Student: A tyrosine on a target helix meets several binder residues at once. The target is a HEPN domain-containing protein from Gammaproteobacteria, and the binder is a 90-residue minibinder.

Target: MGVPSQEELTQALSTAAKMREQDKDPDHLAKCLLNQHYQLELMNKVVKAAKVYLRSGHGSREHSQLLKAIEQVEQHEHNSTDDLTKRPL

Starting design: HRLDREVEQVLPIFANLLGISESKYPDYKRAIRKIIKEVRRYVRENGITSRREIRREMARFIVERFREKFGLSEPTARIIVALAIDVLLP

Modelled complex:
Amino acid sequence: MGVPSQEELTQALSTAAKMREQDKDPDHLAKCLLNQHYQLELMNKVVKAAKVYLRSGHGSREHSQLLKAIEQVEQHEHNSTDDLTKRPL
Amino acid sequence: HRLDREVEQVLPIFANLLGISESKYPDYKRAIRKIIKEVRRYVRENGITSRREIRREMARFIVERFREKFGLSEPTARIIVALAIDVLLP
């Protein structure tokens, strides 16, 4: 199984952050890792909000929180796609 | 307008990685705004002009200030700043 431990994940993200800080990321590996990690955190919040909504018996507040979490994922994906489509390779 | 847009783009990084409550957002916005102003002043006053050097010095400065202001660990602060610096230095 290739799932990193929390310690391994923290180390990988810290290393990637240092690569970005030093402008030593010519192949965009660190950029992709950091931004995909952030995307994953947004998706995890959607999963968590969905579980809360279902456990609440479809509560109105919990429904609104789930929609907000989904919107954050969609907004982040839109911004990332716009950047890629506007920058020729 | 530019600074306001930058703060609005940086705040979600804090909110989503640190799980801060919405009641804290105004305090975080205010601190983020102040730190962005301080780092840009620092870069200007120290005559830092190359793109690579600006990125490195801005990142170092902001990491230090975020750790001081928000009590973040070094790895956490570096991750947040690495995401935020692409907003602040296109």

How does the binder sit around that tyrosine?

Tutor: Target Y38 meets P12, I13, N16 and L17 of binder helix 1, plus L83 of helix 4. Binder helices 3 and 4 also cover a charged patch at target R20, E21 and D23. All structures and binding outcomes here are computed, not measured. Each trial mutates the reference, the best binder so far, and is compared with it.

Student: Trial 1 is R60Y+R78S. Binder R60, on helix 3, grazes target E21, while R78, on helix 4, forms a salt bridge with it and rests against target K18. What happens?

Tutor: The variant is predicted to bind more weakly. Y60 still grazes target E21, S78 only brushes target A17, and binder L17 loses its packing with target E41. The missing salt bridge is a likely cause, though neither mutation is isolated.

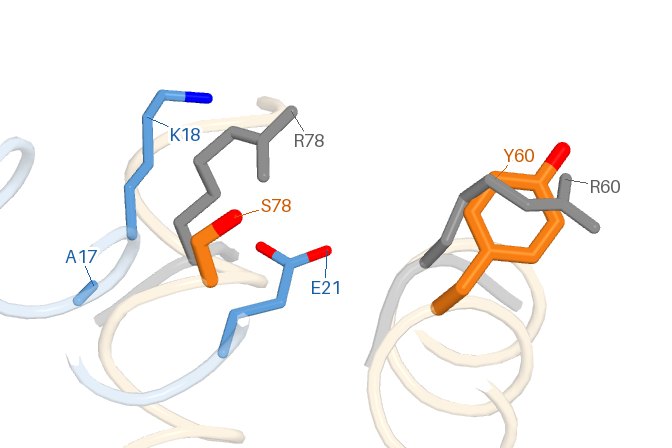
R78S and R60Y, with old side chains gray, new ones orange, and target A17, K18 and E21 blue. Dashes in these pictures mark polar contacts in a single prediction; only those that persist from model to model count as bonds in the text.

Student: Trial 2 is R78K alone. Can lysine take over the contacts with target K18 and E21?

Tutor: The swap is computed to be unfavorable. K78 makes neither contact and just skims target A17. Positive charge seems insufficient without arginine's reach and broad hydrogen-bonding tip.

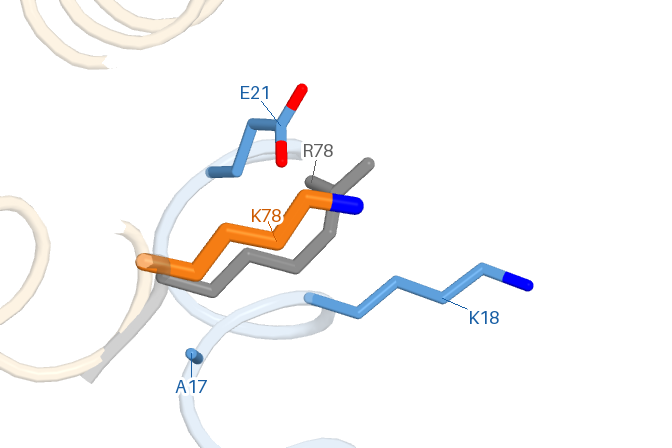
R78K beside target A17, K18 and E21.

Student: Trial 3, E68K, reverses a helix 3 charge that has no steady target contact. Does it matter?

Tutor: Predicted binding is about the same, so the reference stays. K68 finds no steady partner either, which probably explains the tolerance.

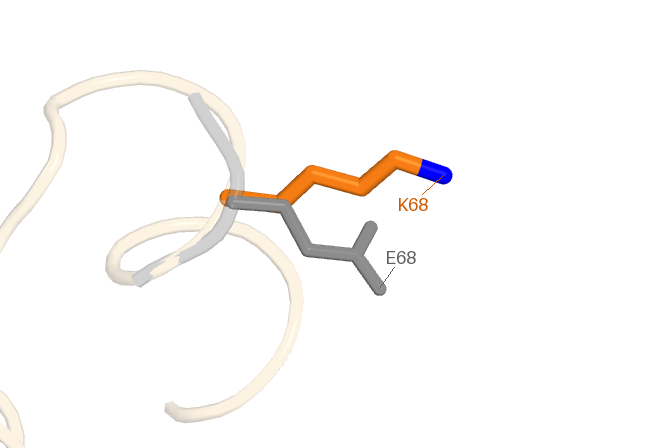
E68K, with no target residue close enough to draw.

Student: Trial 4 is L18A, on helix 1, where the leucine has no lasting contact with the target. And this one?

Tutor: It is predicted to bind more tightly and becomes the reference. A18 has no lasting contact either, while binder N16 loses packing with target Y38, and binder R78 with target K18. The contacts don't explain the gain.

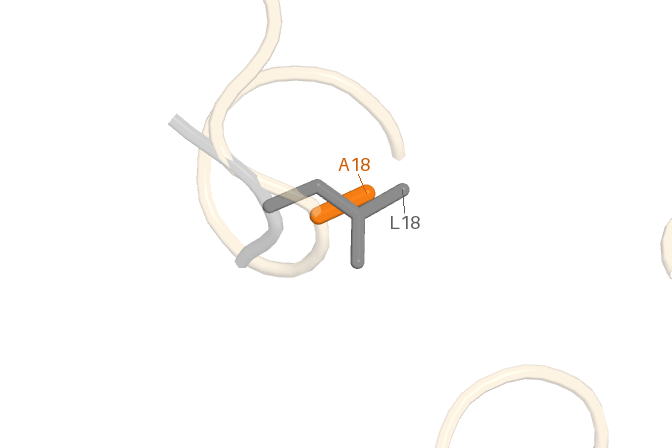
L18A, with no target residue within drawing range.

Student: Trial 5 is R52K+R56E+R78Q+D86Y. Binder R52 lies against target D23 and hydrogen-bonds to its backbone, and R56 grazes target E21. Binder R78 and D86 form salt bridges with target E21 and R20, respectively.

Tutor: This is expected to be a far weaker binder, with no reliable bound arrangement. Removing the charges behind both bridges plausibly contributes, but the four effects can't be separated.

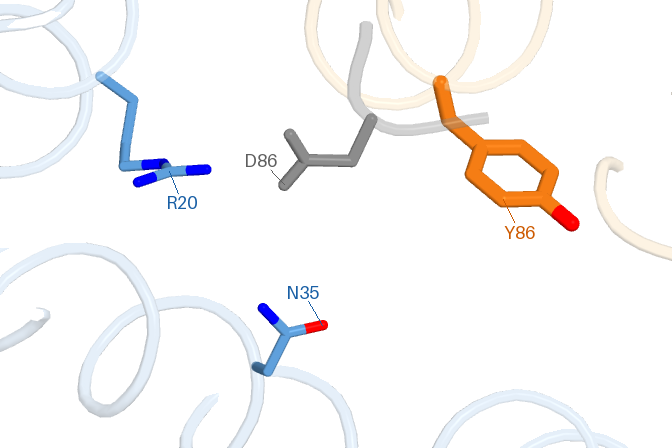
D86Y overlaid on the earlier design's pose, near target R20 and N35.

Student: Trial 6 is A15I+N16A+L17I+P75A. Binder N16 hydrogen-bonds to target Y38 and Q72 and lies against target L42 and K45. L17 rests on target Y38 and E41, P75 skims target T10 and S14, and A15 has no steady partner.

Tutor: Together they are computed to be unfavorable. A16 contacts target Y38 without the hydrogen bonds, and binder P12 and I13 lose their backbone bonds to that tyrosine. Binder I15, I17 and A75 make only glancing contacts. A looser hold around target Y38 is the likely cost.

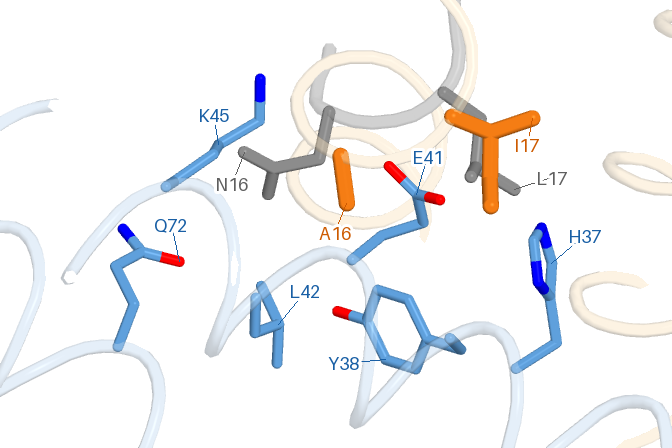
N16A and L17I among target H37, Y38, E41, L42, K45 and Q72.

Student: What about trial 7, I79S+D86W? On helix 4, I79 sits against target L13 and D86 pairs with target R20.

Tutor: Predicted binding is much weaker, and the binder's placement is uncertain. Serine offers little nonpolar surface and tryptophan cannot form a salt bridge, so either could be responsible.

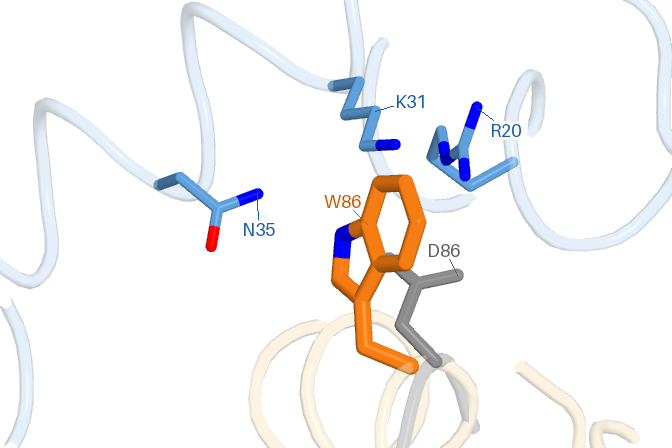
D86W overlaid on the earlier design's pose, near target R20, K31 and N35.

Student: Trial 8 changes those positions and two on helix 1: I13M+N16E+I79R+D86Y. Binder I13 rests on target Y38 and bonds to it through the backbone, beside N16's hydrogen bonds.

Tutor: The set is computed to be strongly unfavorable, leaving no trustworthy pose. Putting charges near target L13 and L42 may add to the cost of losing the bridge to target R20.

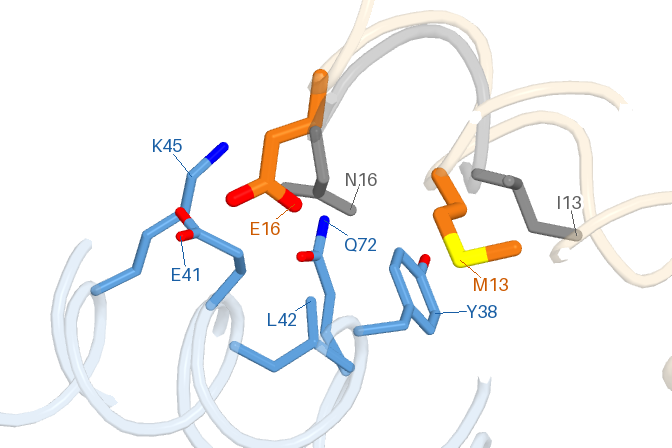
N16E and I13M overlaid on the earlier design's pose, near target Y38, L42, K45 and Q72.

Student: Trial 9 is R52W+R56F+V63I+D86R. Binder R52 holds target D23, R56 and V63 brush target E21, and D86 bridges to target R20.

Tutor: A far weaker binder is expected, and no dependable complex emerges. Arginine at binder position 86 might repel target R20, though the new aromatics on helix 3 could also interfere.

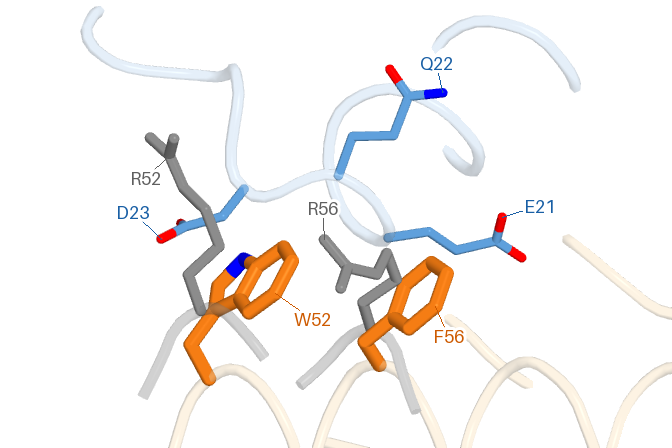
R52W and R56F beside target E21, Q22 and D23.

Student: Trial 10, I79V+D86M, alters the binder's partners for target L13 and R20. How does it fare?

Tutor: It is predicted to bind much more weakly, without a settled pose. Valine is only one carbon smaller than isoleucine, so I suspect the lost aspartate more, although the pair doesn't prove it.

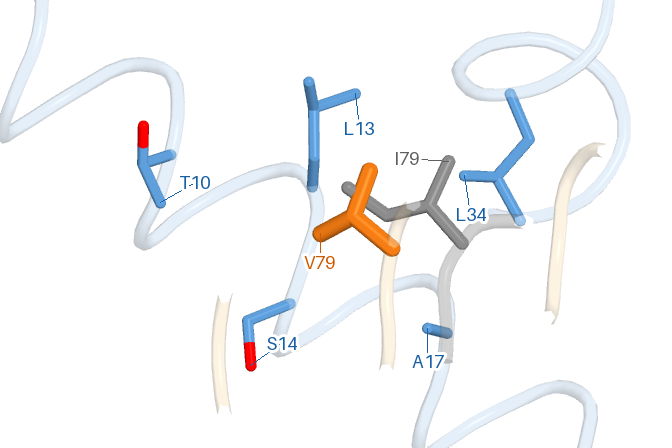
I79V among target T10, L13, S14, A17 and L34.

Student: Trial 11 is A59T, at a helix 3 alanine that lies against target E21.

Tutor: The mutation is computed to be roughly neutral and isn't kept. T59 retains that contact. Binder R55 gains packing with target E21 but loses its bond to the target R20 backbone, and binder L17 loses packing with target E41. These shifts may cancel.

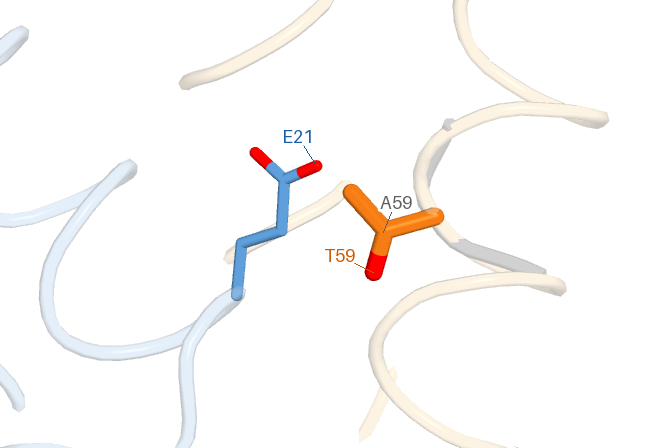
A59T beside target E21.

Student: Trial 12 is N16H+E22A+I79M+D86Q. Binder E22, on helix 2, forms a salt bridge with target K68. The others include partners of target Y38, L13 and R20.

Tutor: This combination is expected to be a much weaker binder, and it can't be placed with confidence. It removes two bridging charges and reshapes a hydrogen-bonding side chain, so several losses probably add up.

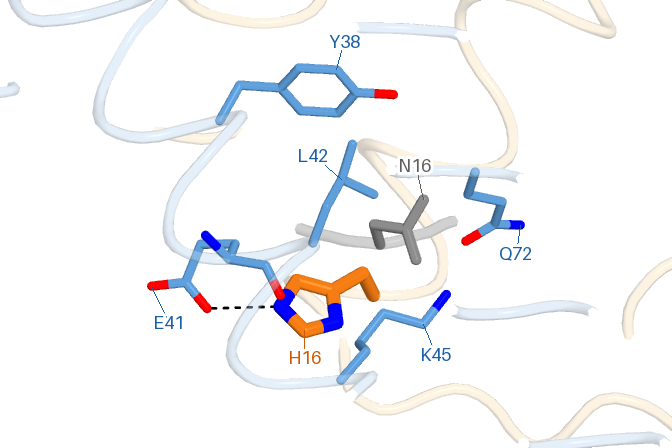
N16H among target Y38, E41, L42, K45 and Q72.

Student: Trial 13, I13E+N16D, puts acids at two binder positions that contact target Y38. What follows?

Tutor: The pair is computed to be highly unfavorable, with no credible pose. Carboxylates are costly to strip of water, and nearby target E41 may repel them. Keeping binder D86 is apparently not enough.

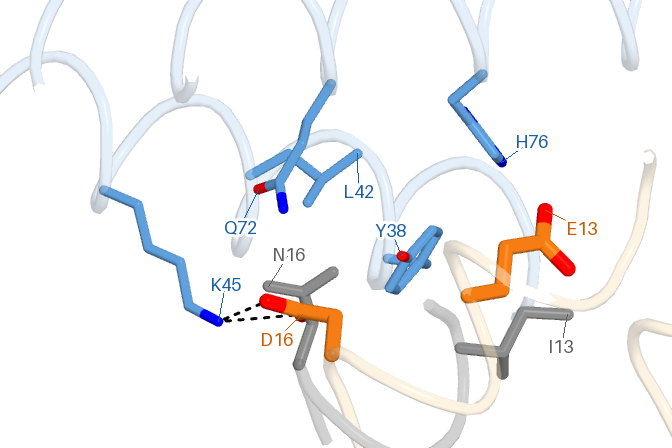
N16D and I13E near target Y38, L42, K45, Q72 and H76.

Student: Trial 14 is N16Q+L83A. It lengthens the amide that bonds to target Y38 and Q72, and trims the leucine nestled against target L34, N35 and Y38.

Tutor: The design is predicted to bind far more weakly. Q16 lies against target Y38, E41 and L42, but its hydrogen bond now goes to the target E41 backbone. A83 scarcely reaches target L34, and binder I13 loses its backbone bond. Lost nonpolar packing and rearranged bonds probably outweigh the gains, which include a bridge from binder R51 to target D23.

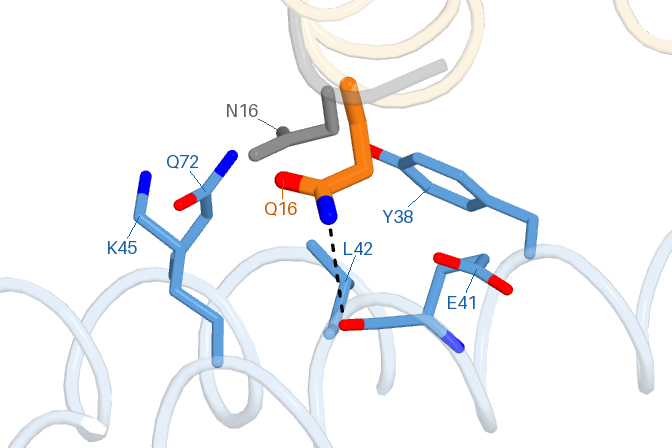
N16Q among target Y38, E41, L42, K45 and Q72.

Student: Trial 15 is Q9R+P12A+G19D+R52S. Binder Q9, on helix 1, and G19, in a loop, lack steady contacts. P12's backbone bonds to target Y38, and R52 holds target D23.

Tutor: This one is expected to be a stronger binder, and all four mutations enter the reference. R9 lies against target N79 and forms a salt bridge with target D83, while D19 forms another with target K45. A12 keeps the backbone bond, and S52 hydrogen-bonds to target D23. The added bridges plausibly help, though no single mutation can take the credit.

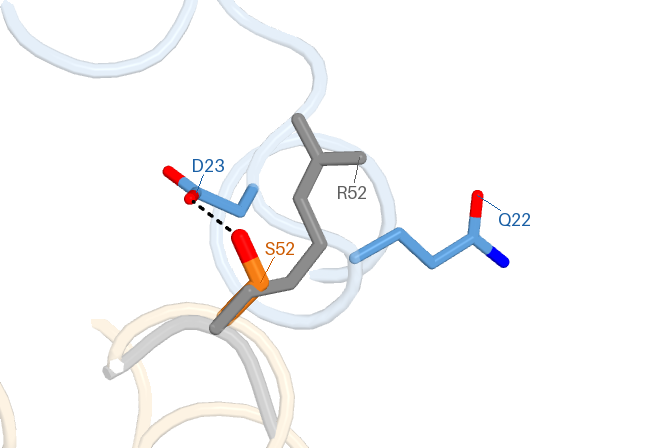
R52S beside target Q22 and D23.

Student: Trial 16 is E22D+R60N, shortening both the acid paired with target K68 and the residue grazing target E21.

Tutor: Predicted binding hardly changes, and the reference stands. D22 loses the bridge, while N60 still grazes target E21. That suggests some salt bridges contribute little.

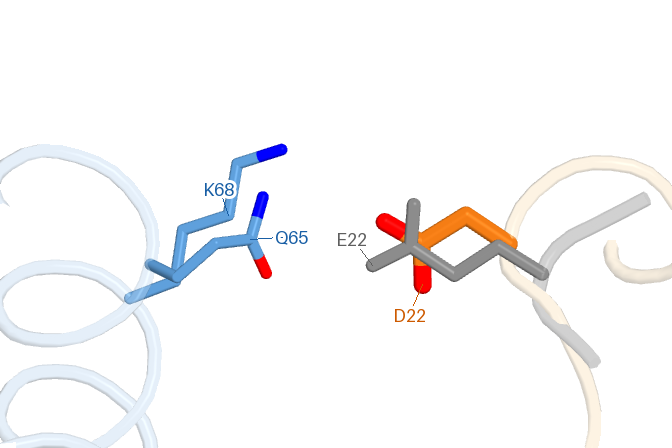
E22D near target Q65 and K68.

Student: Trial 17 is F14V+A59T. Binder F14, on helix 1, has no steady target contact, and A59 rests against target E21.

Tutor: The pair is computed to be favorable and is carried forward. V14 has no steady contact, and T59 still meets target E21. Binder I13 loses its backbone bond to target Y38, and target D23 loses its bond to binder S52 and packing with binder R55. None of that explains the gain. A59T alone was neutral on an earlier reference, which hints at F14V or a combined effect.

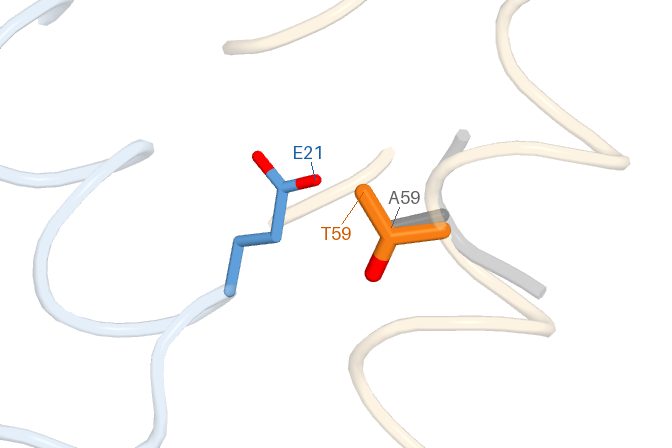
A59T next to target E21.

Student: Trial 18 is N16V+R56K+A82W+D86Y. Binder A82, on helix 4, sits against target A17, and R56 skims target E21 and Q22. N16 still bonds to target Y38 and Q72, and D86 to target R20.

Tutor: Much weaker binding is predicted, with no reliable placement. Valine's side chain cannot hydrogen-bond, tyrosine lacks the charge, and tryptophan may not fit where two alanines met. Any of these could contribute.

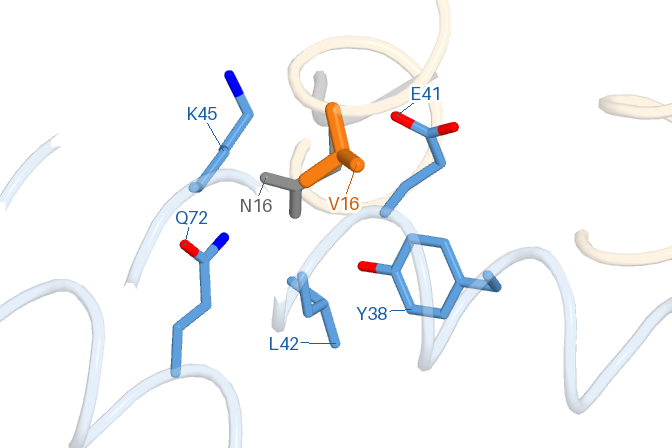
N16V among target Y38, E41, L42, K45 and Q72.

Student: Trial 19 is I13L+V63A. Binder I13 lies on target Y38, while V63 now has no steady partner.

Tutor: It is expected to be an equally strong binder, more or less, so the reference is unchanged. The new leucine still covers target Y38, which binder N16 now packs against too. Binder A63 has no steady contact, and R55 shifts its packing from target R20 to D23. A similar nonpolar side chain seems acceptable at binder position 13.

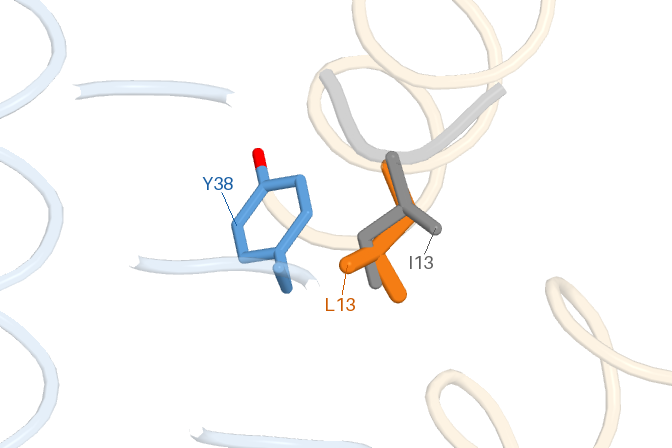
I13L beside target Y38.

Student: Which design comes out best overall?

Tutor: The trial 17 design, carrying Q9R+P12A+F14V+L18A+G19D+R52S+A59T. It is predicted to bind far more tightly than the start, with a confidently modelled interface.

Final design: HRLDREVERVLAIVANLADISESKYPDYKRAIRKIIKEVRRYVRENGITSRSEIRREMTRFIVERFREKFGLSEPTARIIVALAIDVLLP

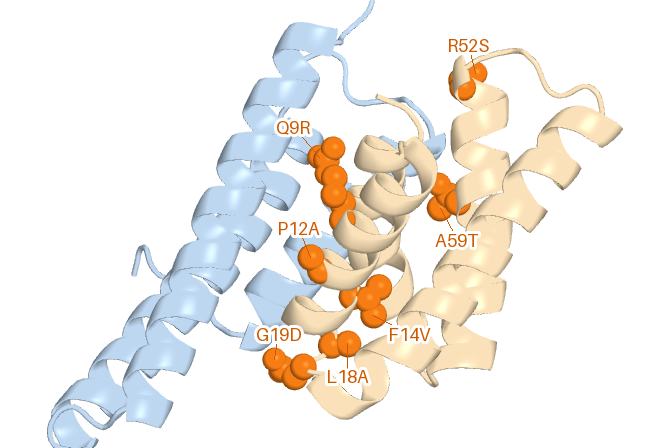
The final complex, with the target pale blue, the binder pale orange, and side chains that differ from the start as orange spheres.

Student: So what does this target want from a binder?

Tutor: The predictions favor surrounding target Y38 with nonpolar side chains at binder positions 13, 17 and 83, a backbone hydrogen bond from position 12, and asparagine at 16, which also reaches target Q72. On helix 4, they favor nonpolar I79 against target L13, small A82 against target A17, R78 paired with target E21, and D86 paired with target R20. Binder R9 and D19, introduced in one favorable set, add bridges to target D83 and K45.

They disfavor lysine at binder position 78, acids at 13 and 16 together, and trimming L83 while lengthening N16. Every variant replacing binder N16 or D86 is predicted to bind more weakly, far more so whenever D86 goes, although neither is ever mutated alone. The computed gains come from keeping those central side chains while changing the rim and positions without direct contact.